Tuning a minibinder against a bacterial heme oxygenase

The starting design was a 65-residue helical minibinder that rested on its target mainly through its first two helices and the loop between them. The target was the biliverdin-producing heme oxygenase of Virgisporangium aliadipatigenens. All structures and outcomes here were computed from modelled interfaces, not measured.

Target sequence: MTGDGTVAGDPVPAFSAILREQTRSEHRHAETTPYADALARGQVDRAGFAMLVRQHHAIYEALESASDALRDDAVAGPFVIDELRRLPALVVDLHAAHGADWATLPVLPATAEYVAAIEATVEAPHRFIAHHYVRYLGDLSGGQIVMRMLERAGLGGAASFYVFDGIPHKPHFKARYRGLLDEAPLSDAQRAEVIGEARAAFRHNSAVFHDLGGFIPQAA

Starting binder: SDEDEIEFIAELFGNPDLISSLSGETLVKILRNVFKFSDDQIEKLIKKVEDEDLREEMLDYLREN

Predicted starting complex, target first:
């Protein structure tokens, strides 16, 4: 009898199901930050949104650089999916939200820590899977309602990085992605490390949202 | 149109893979504050949510707030 919620005779849950379940609380923690709460109340302006997009650009720059380095890796390579790439959309969004000098917008301290964690995965390809899962599936899943929210705030033209044009049927893609997780050639120890790294990635995300709190619009 | 928006949201709620990253509280806040749906409209949308735990979380928040 295990302590993981299974009972005698039940099939062992797939790794993708374990990963989702064991990261749920960390995944939701960002929602409790002041910036995320302000977004959910429609309290977003162009300047604050430009800062959010700037942080995403730094994070995806690191993730997509790691993707390039790991494209031929036996463990990480299957996760390098060109249709997921966000950098071109993020540059368009930064021009729309800020302008040509968007690169002068600061990378916040929590973002720099998250970037460093992603960069370290080039030397640990199974841990790359964790950051890939957290960023891409998080933005793919949550982005549809967030995009509609931003359109109503007049920011839809600066939020194209949530759209994922290259993925026309998102539920089918997510089913395929769960298959990649479930079939990844990972030892039990490596699976535990992926789960731990995904928890850390969600905590990094929450810390970025906490740093963004200084950019919530003030009442005039 | 509002009718198109409600249909879009109903489709999302019927597919747990598309909304599982957000808490019930966050979803209700967005529907009420950004989309400006009435509590009656929100309750109808909640009925489309197939995830029982998420559905109850949303109802609890709506009734308490």
């Amino acid at each position: 009898m295990t302590g993981d919620g299974t009972v005698a005779g039940d099939p062992v849950p797939a790794f993708s199901a374990i990963l989702r379940e064991q990261t749920r609380s960390e995944h939701r923690h960002a929602e409790t930050t002041p910036y995320a709460d302000a977004l959910a109340r429609g309290q977003v302006d162009r300047a604050g949104f430009a800062m959010l997009v700037r942080q995403h650009h730094a994070i995806y720059e690191a993730l997509e650089s790691a993707s390039d380095a790991l494209r031929d890796d036996a463990v990480a390579g299957p996760f390098v999916i060109d249709e997921l790439r966000r950098l071109p959309a993020l540059v368009v969004d930064l021009h729309a939200a800020h302008g040509a000098d968007w690169a002068t917008l600061p990378v916040l301290p929590a973002t720099a820590e998250y970037v460093a964690a992603i960069e370290a995965t080039v030397e640990a390809p199974h841990r790359f899977i964790a950051h890939h899962y957290v960023r891409y599936l998080g933005d793919l899943s949550g982005g549809q309602i967030v995009m509609r929210m931003l359109e109503r705030a007049g920011l839809g033209g600066a939020a194209s990085f949530y759209v994922f044009d290259g993925i026309p049927h998102k539920p089918h893609f997510k089913a395929r992605y769960r298959g990649l997780l479930d079939e990844a050639p990972l030892s039990d120890a490596q699976r535990a490390e992926v789960i731990g790294e995904a928890r850390a990635a969600f905590r990094h995300n929450s810390a970025v949202f906490h740093d963004l709190g200084g950019f919530i619009p003030q009442a005039a | 149109s509002d009718e198109d928006e409600i249909e879009f949201i109903a489709e999302l709620f019927g597919n747990p893979d598309l909304i599982s990253s957000l808490s019930g509280e966050t979803l209700v806040k967005i529907l009420r504050n950004v989309f400006k749906f009435s509590d009656d409209q929100i309750e109808k949308l909640i009925k489309k949510v197939e995830d029982e735990d998420l559905r109850e979380e949303m109802l609890d928040y709506l009734r308490e707030n």

The binder's Ile9, Leu12, Leu27, Ile30, Val34 and Phe35 gathered around the target's Ile145 and Met149. Nearby, binder Glu5 paired with target Arg152, Lys29 with target Asp37, and Glu57, from the fourth helix, with target Arg28. The binder's loop ran past the target's Gly142, Pro171, Lys174 and Arg178.

1. Applied to the starting design, D17Q was predicted to disfavor binding. The binder's loop residue Asp17 had formed a salt bridge with target Arg178 and lain against Lys174, hydrogen-bonding to it through its own backbone. The glutamine variant could not be placed with confidence. Removing a negative charge beside these basic residues probably cost a useful attraction.

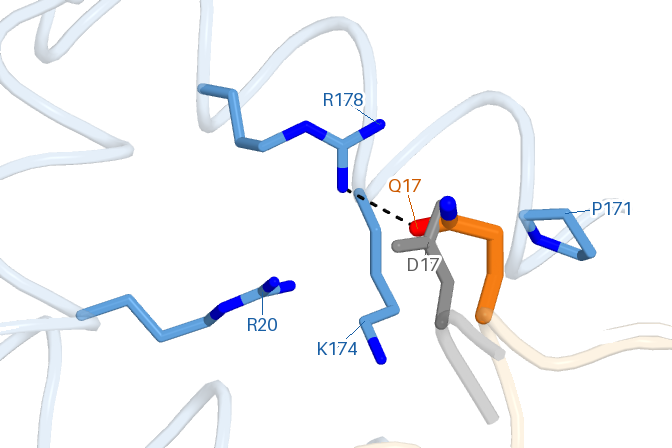
D17Q near target Lys174 and Arg178, with the old side chain in gray, the new one in orange and target residues in blue. Throughout, dashed lines are the polar contacts of just the one model drawn; the discussion ignores those that don't recur across predictions.

2. Computationally, the binder carrying F8D bound comparably to the running best, still the starting design. Phe8, in the first helix, had leaned on target Arg148, and aspartate formed a salt bridge with it instead. Arginine offers both a flat surface and a charge, so one interaction may have paid for the other.

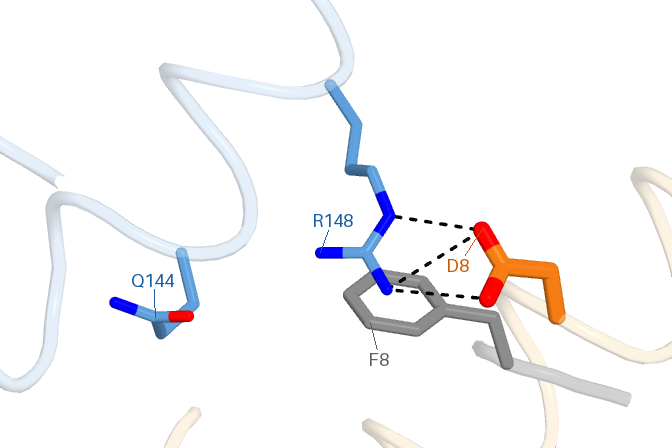
F8D with target Gln144 and Arg148.

3. With E5W, predicted affinity for the target worsened sharply. Glu5, early in the first helix, had been paired with target Arg152, and the tryptophan variant found no reliable placement. The lost charge, the added bulk or both could have been responsible.

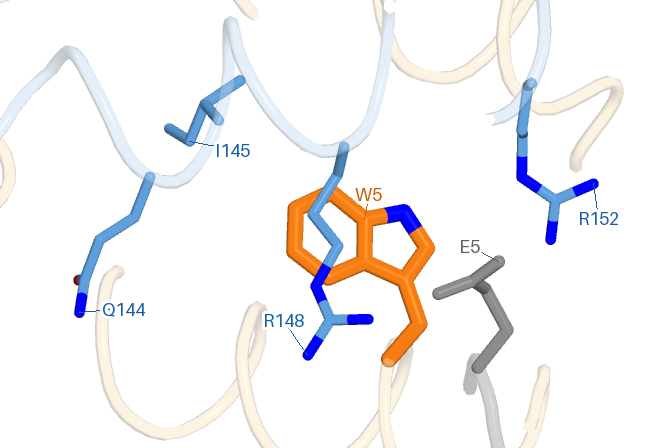
E5W with target Arg148 and Arg152.

4. Applied to the running best, I30V was roughly binding-neutral in the prediction. Ile30, in the second helix, had touched target Ala40, Ile145 and Met149. Valine, one carbon shorter, fell short of Ile145 but kept the other two, which apparently sufficed.

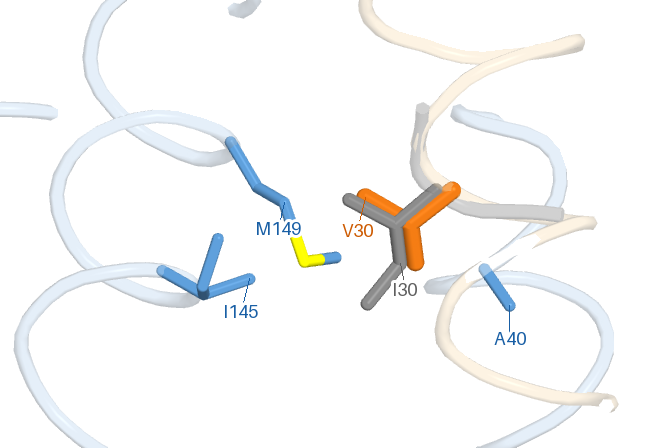
I30V with target Ala40, Ile145 and Met149.

5. The binder carrying V34Q was computed to bind about as well as the running best. Val34, late in the second helix, had nestled against target Met149 and Arg152. Glutamine gave up the packing on Arg152 but kept Met149 and the hydrogen bond from the binder's backbone to Arg152. An uncharged polar side chain seemed acceptable here.

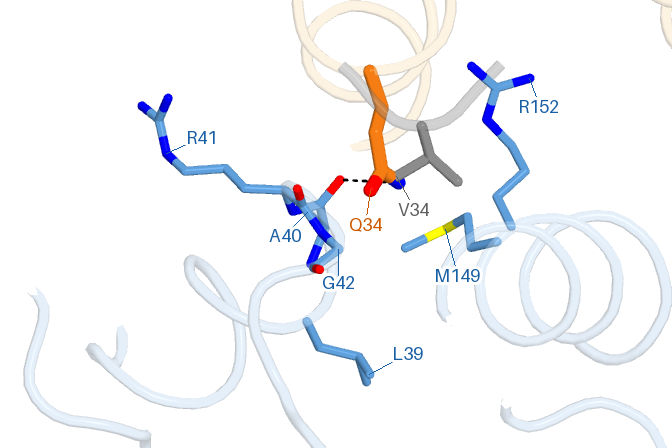
V34Q with target Met149 and Arg152.

6. Next came S20G, and predicted affinity was maintained. The binder's loop residue Ser20 had only grazed target Arg28 and Lys174, and glycine just brushed Ser141 and Gly142. The serine probably had little to lose.

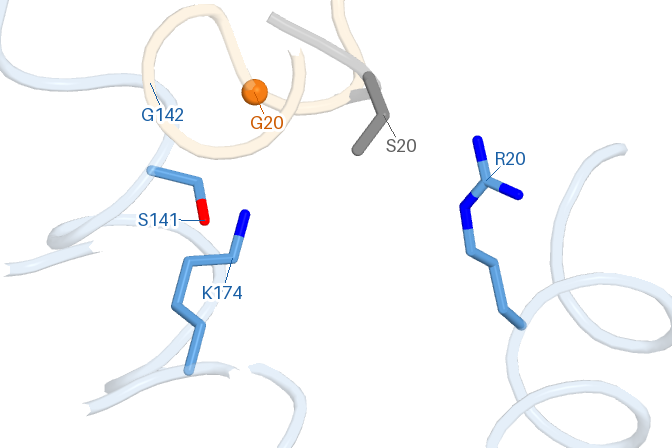
S20G with target Ser141, Gly142 and Lys174.

7. Applied to the running best, V34K strongly disfavored predicted binding. Valine's contacts with target Met149 and Arg152 gave way to an uncertain pose. Since glutamine had been tolerated, the likely problem was the positive charge, brought close to target Arg148 and Arg152.

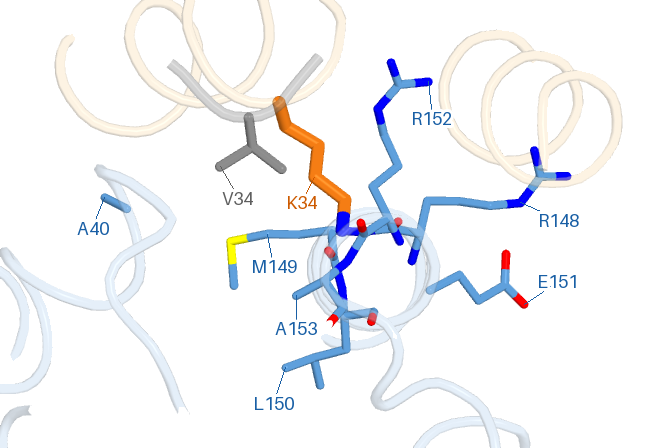
V34K, laid onto the earlier design's pose, with target Arg148, Met149 and Arg152.

8. Computationally, the binder carrying L27R bound far less favorably than the running best. Leu27, in the second helix, had sat against target Ile145, and the arginine variant had no dependable docking position. A long, charged side chain was presumably a poor partner for that hydrophobic surface.

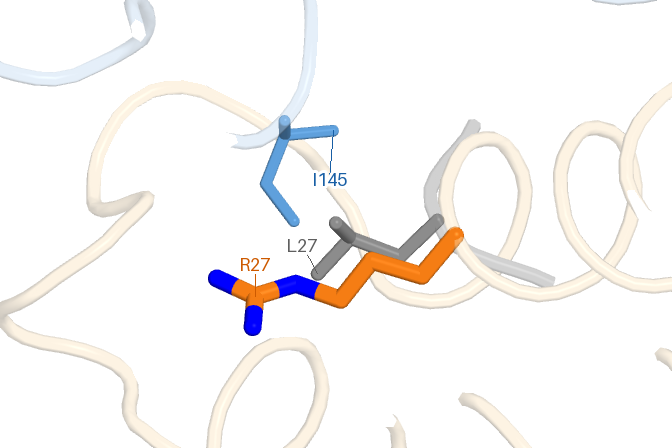
L27R with target Ile145.

9. With N33H, predicted affinity improved, and this variant became the running best. Asn33, in the second helix, had simply rested against target Arg41. Histidine kept that contact and added a hydrogen bond. Its ring can lie against an arginine and, when uncharged, accept a hydrogen bond from it, which plausibly explains the gain.

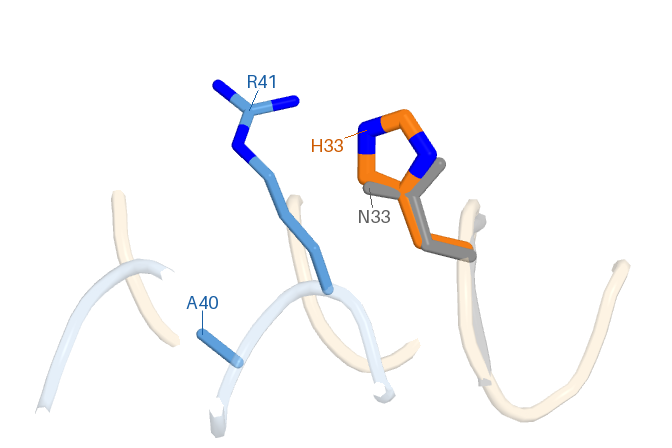
N33H with target Ala40 and Arg41.

10. Applied to the running best, L27V was predicted to weaken binding. Where leucine had reached target Ile145, valine made no lasting contact with the target. Taken with the arginine variant, this suggested that the position needs both hydrophobic character and enough length.

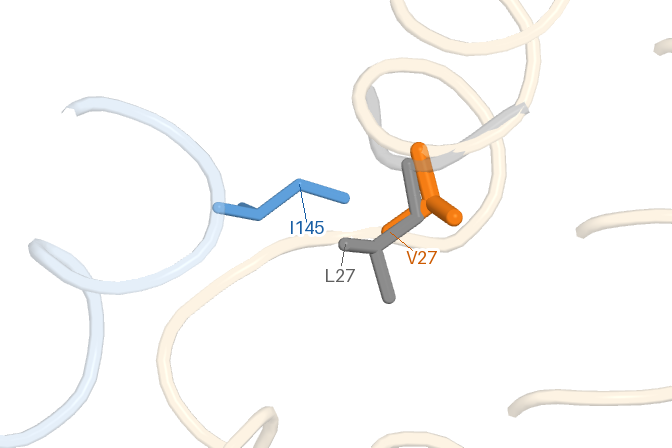
L27V with target Ile145.

11. The binder carrying I30E was modelled as binding much less favorably than the running best. Isoleucine had filled the space by target Ala40, Ile145 and Met149, while the glutamate variant yielded no trustworthy pose. Valine had been accepted, so the cost probably came from pushing a charge into a nonpolar patch.

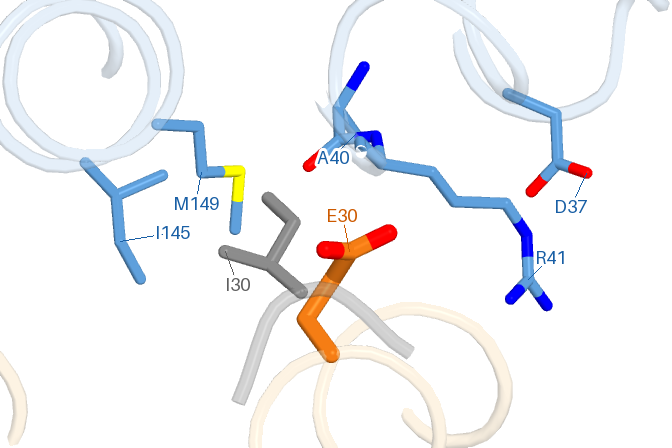
I30E with target Ala40, Ile145 and Met149.

12. With E25M, computed affinity improved, giving a new running best that also retained N33H. Glu25, in the second helix, had no consistent target contact, and methionine only skimmed target Glu31 and Thr32. Elsewhere, binder Phe35 gained contact with target Met149, while binder Asp17 lost its bridge to Arg178. These shifts do not clearly explain the gain, but removing a negative charge near target Glu31 may have helped.

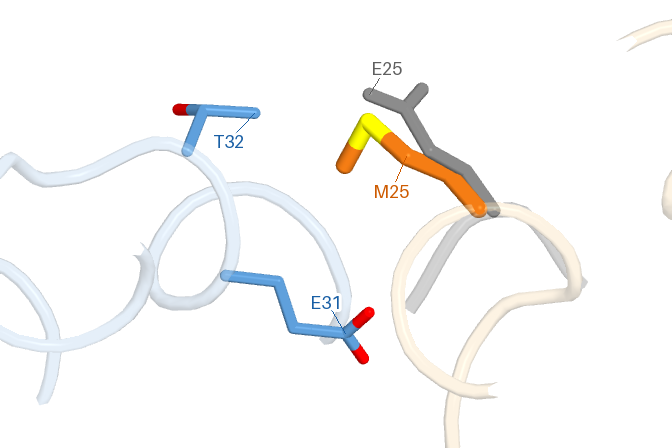
E25M with target Glu31 and Thr32.

13. Applied to the running best, V34S left predicted binding about the same. Valine had been touching target Arg41, Met149 and Arg152. Serine kept Met149 and the backbone-mediated link to Arg152, and hydrogen-bonded to the target backbone at Ala40 and Gly42. These bonds may have offset the lost packing, and an uncharged polar residue was again tolerated.

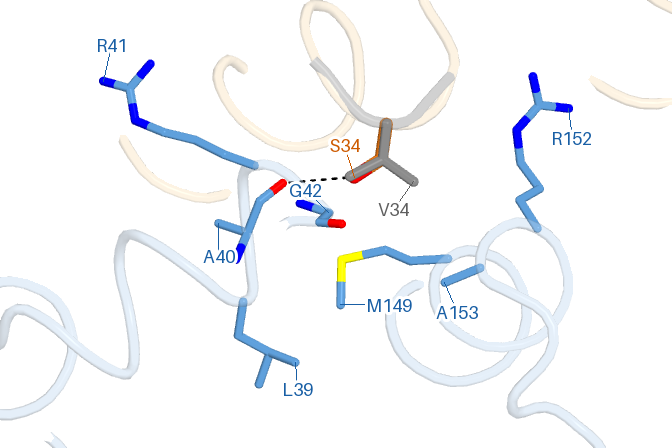
V34S with target Ala40, Gly42, Met149 and Arg152.

14. Computationally, the binder carrying M25L bound comparably to the running best, so methionine stayed. Leucine lost even methionine's light touch on target Glu31 and Thr32. That fitted the idea that the earlier gain came from removing glutamate more than from any particular packing.

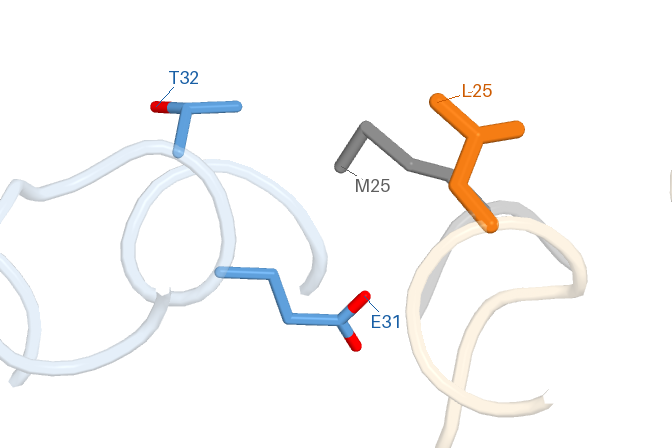
M25L with target Glu31 and Thr32.

15. With E57A, expected affinity was maintained. Glu57, in the fourth helix, had formed a salt bridge with target Arg28, and alanine made no persistent contact. The pair may have been worth little because water competes well for charges at the edge of an interface.

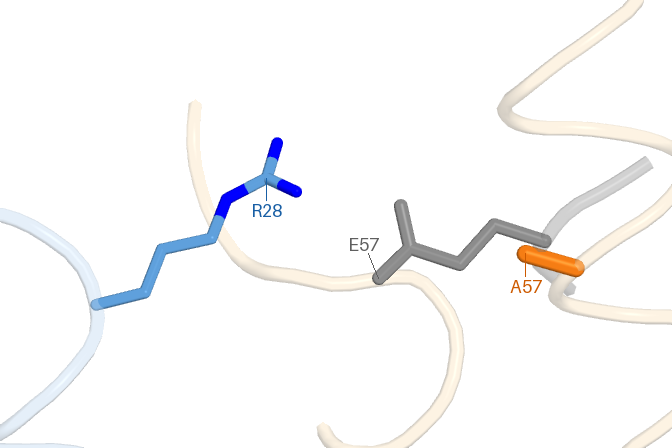
E57A with target Arg28.

16. Applied to the running best, L18P disfavored binding in the prediction. The binder's loop residue Leu18 had lain against target Pro171. Proline instead met target Arg178 and hydrogen-bonded through its backbone to target Arg20, while binder Asp17 also left Pro171 and paired with Lys174. Proline restricts the backbone, and it may have reshaped the loop at a cost the new contacts did not repay.

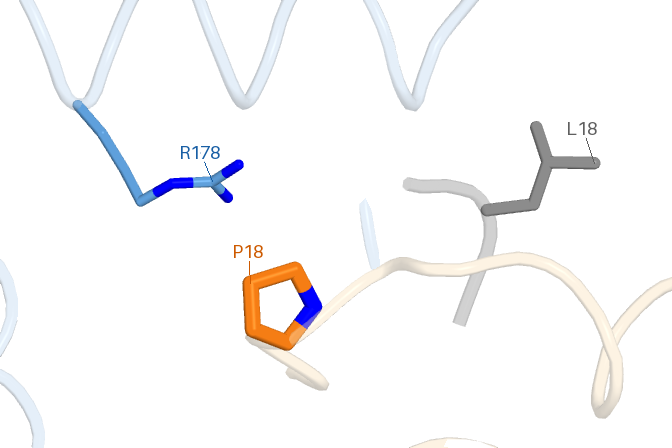
L18P with target Arg178, showing the old binder laid onto the new pose.

17. The binder carrying S20D was computed to bind more favorably than the running best, and took its place. In that design, binder Ser20 had made only glancing contact with target Ser141, Gly142 and Ile145. Aspartate formed salt bridges with target Arg20 and Lys174 and a hydrogen bond to Ser141, and binder Asp17 gained bridges to Lys174 and Arg178. As glycine had made little difference, the benefit likely came from adding an acid beside this basic cluster.

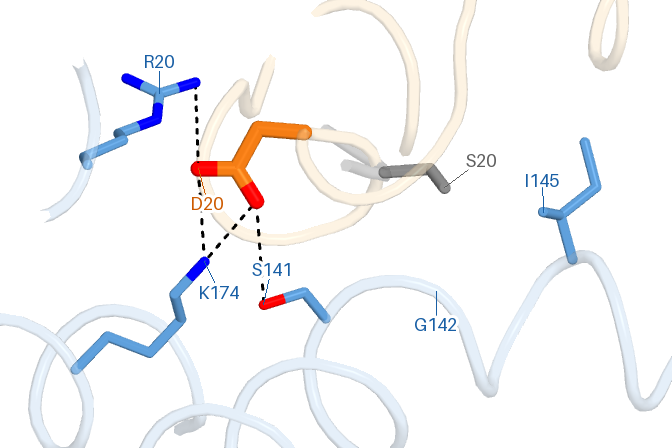
S20D with target Arg20, Ser141 and Lys174.

The best design overall carried S20D+E25M+N33H. It was predicted to bind far better than the start, with a confidently modelled interface.

Final binder: SDEDEIEFIAELFGNPDLIDSLSGMTLVKILRHVFKFSDDQIEKLIKKVEDEDLREEMLDYLREN

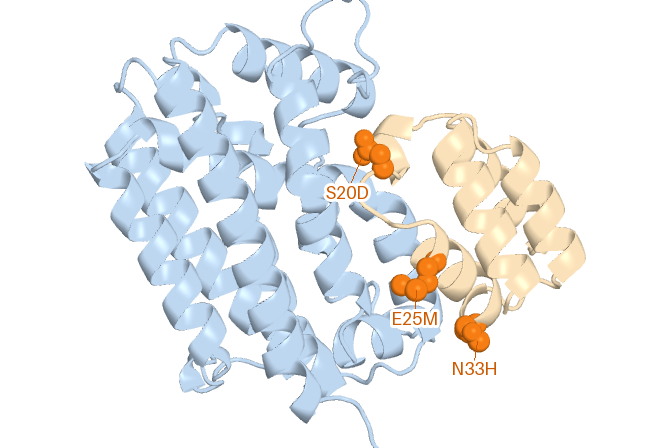
The whole final complex, with the target in pale blue, the binder in pale orange and the side chains that differ from the start as orange spheres.

The predictions favor a binder that covers the target's Ala40, Ile145 and Met149 with hydrophobic side chains: one with leucine's reach at binder position 27, and isoleucine or valine at 30. They also favor acids facing the target's basic residues, with Asp17 and Asp20 toward target Arg20, Lys174 and Arg178, and Glu5 toward target Arg148 and Arg152. Histidine was preferred to asparagine at binder position 33, beside target Arg41, and methionine or leucine to glutamate at 25, near target Glu31. Binder Ser21, Ser23 and Thr26 supplied hydrogen bonds in the final model, but were never varied.

There was room to choose phenylalanine or aspartate at binder position 8, valine, glutamine or serine at 34, and glutamate or alanine at 57. The predictions argue against arginine or the shorter valine at 27, glutamate at 30, lysine at 34, proline in place of Leu18, and trading the acids at 5 and 17 for tryptophan and glutamine, respectively.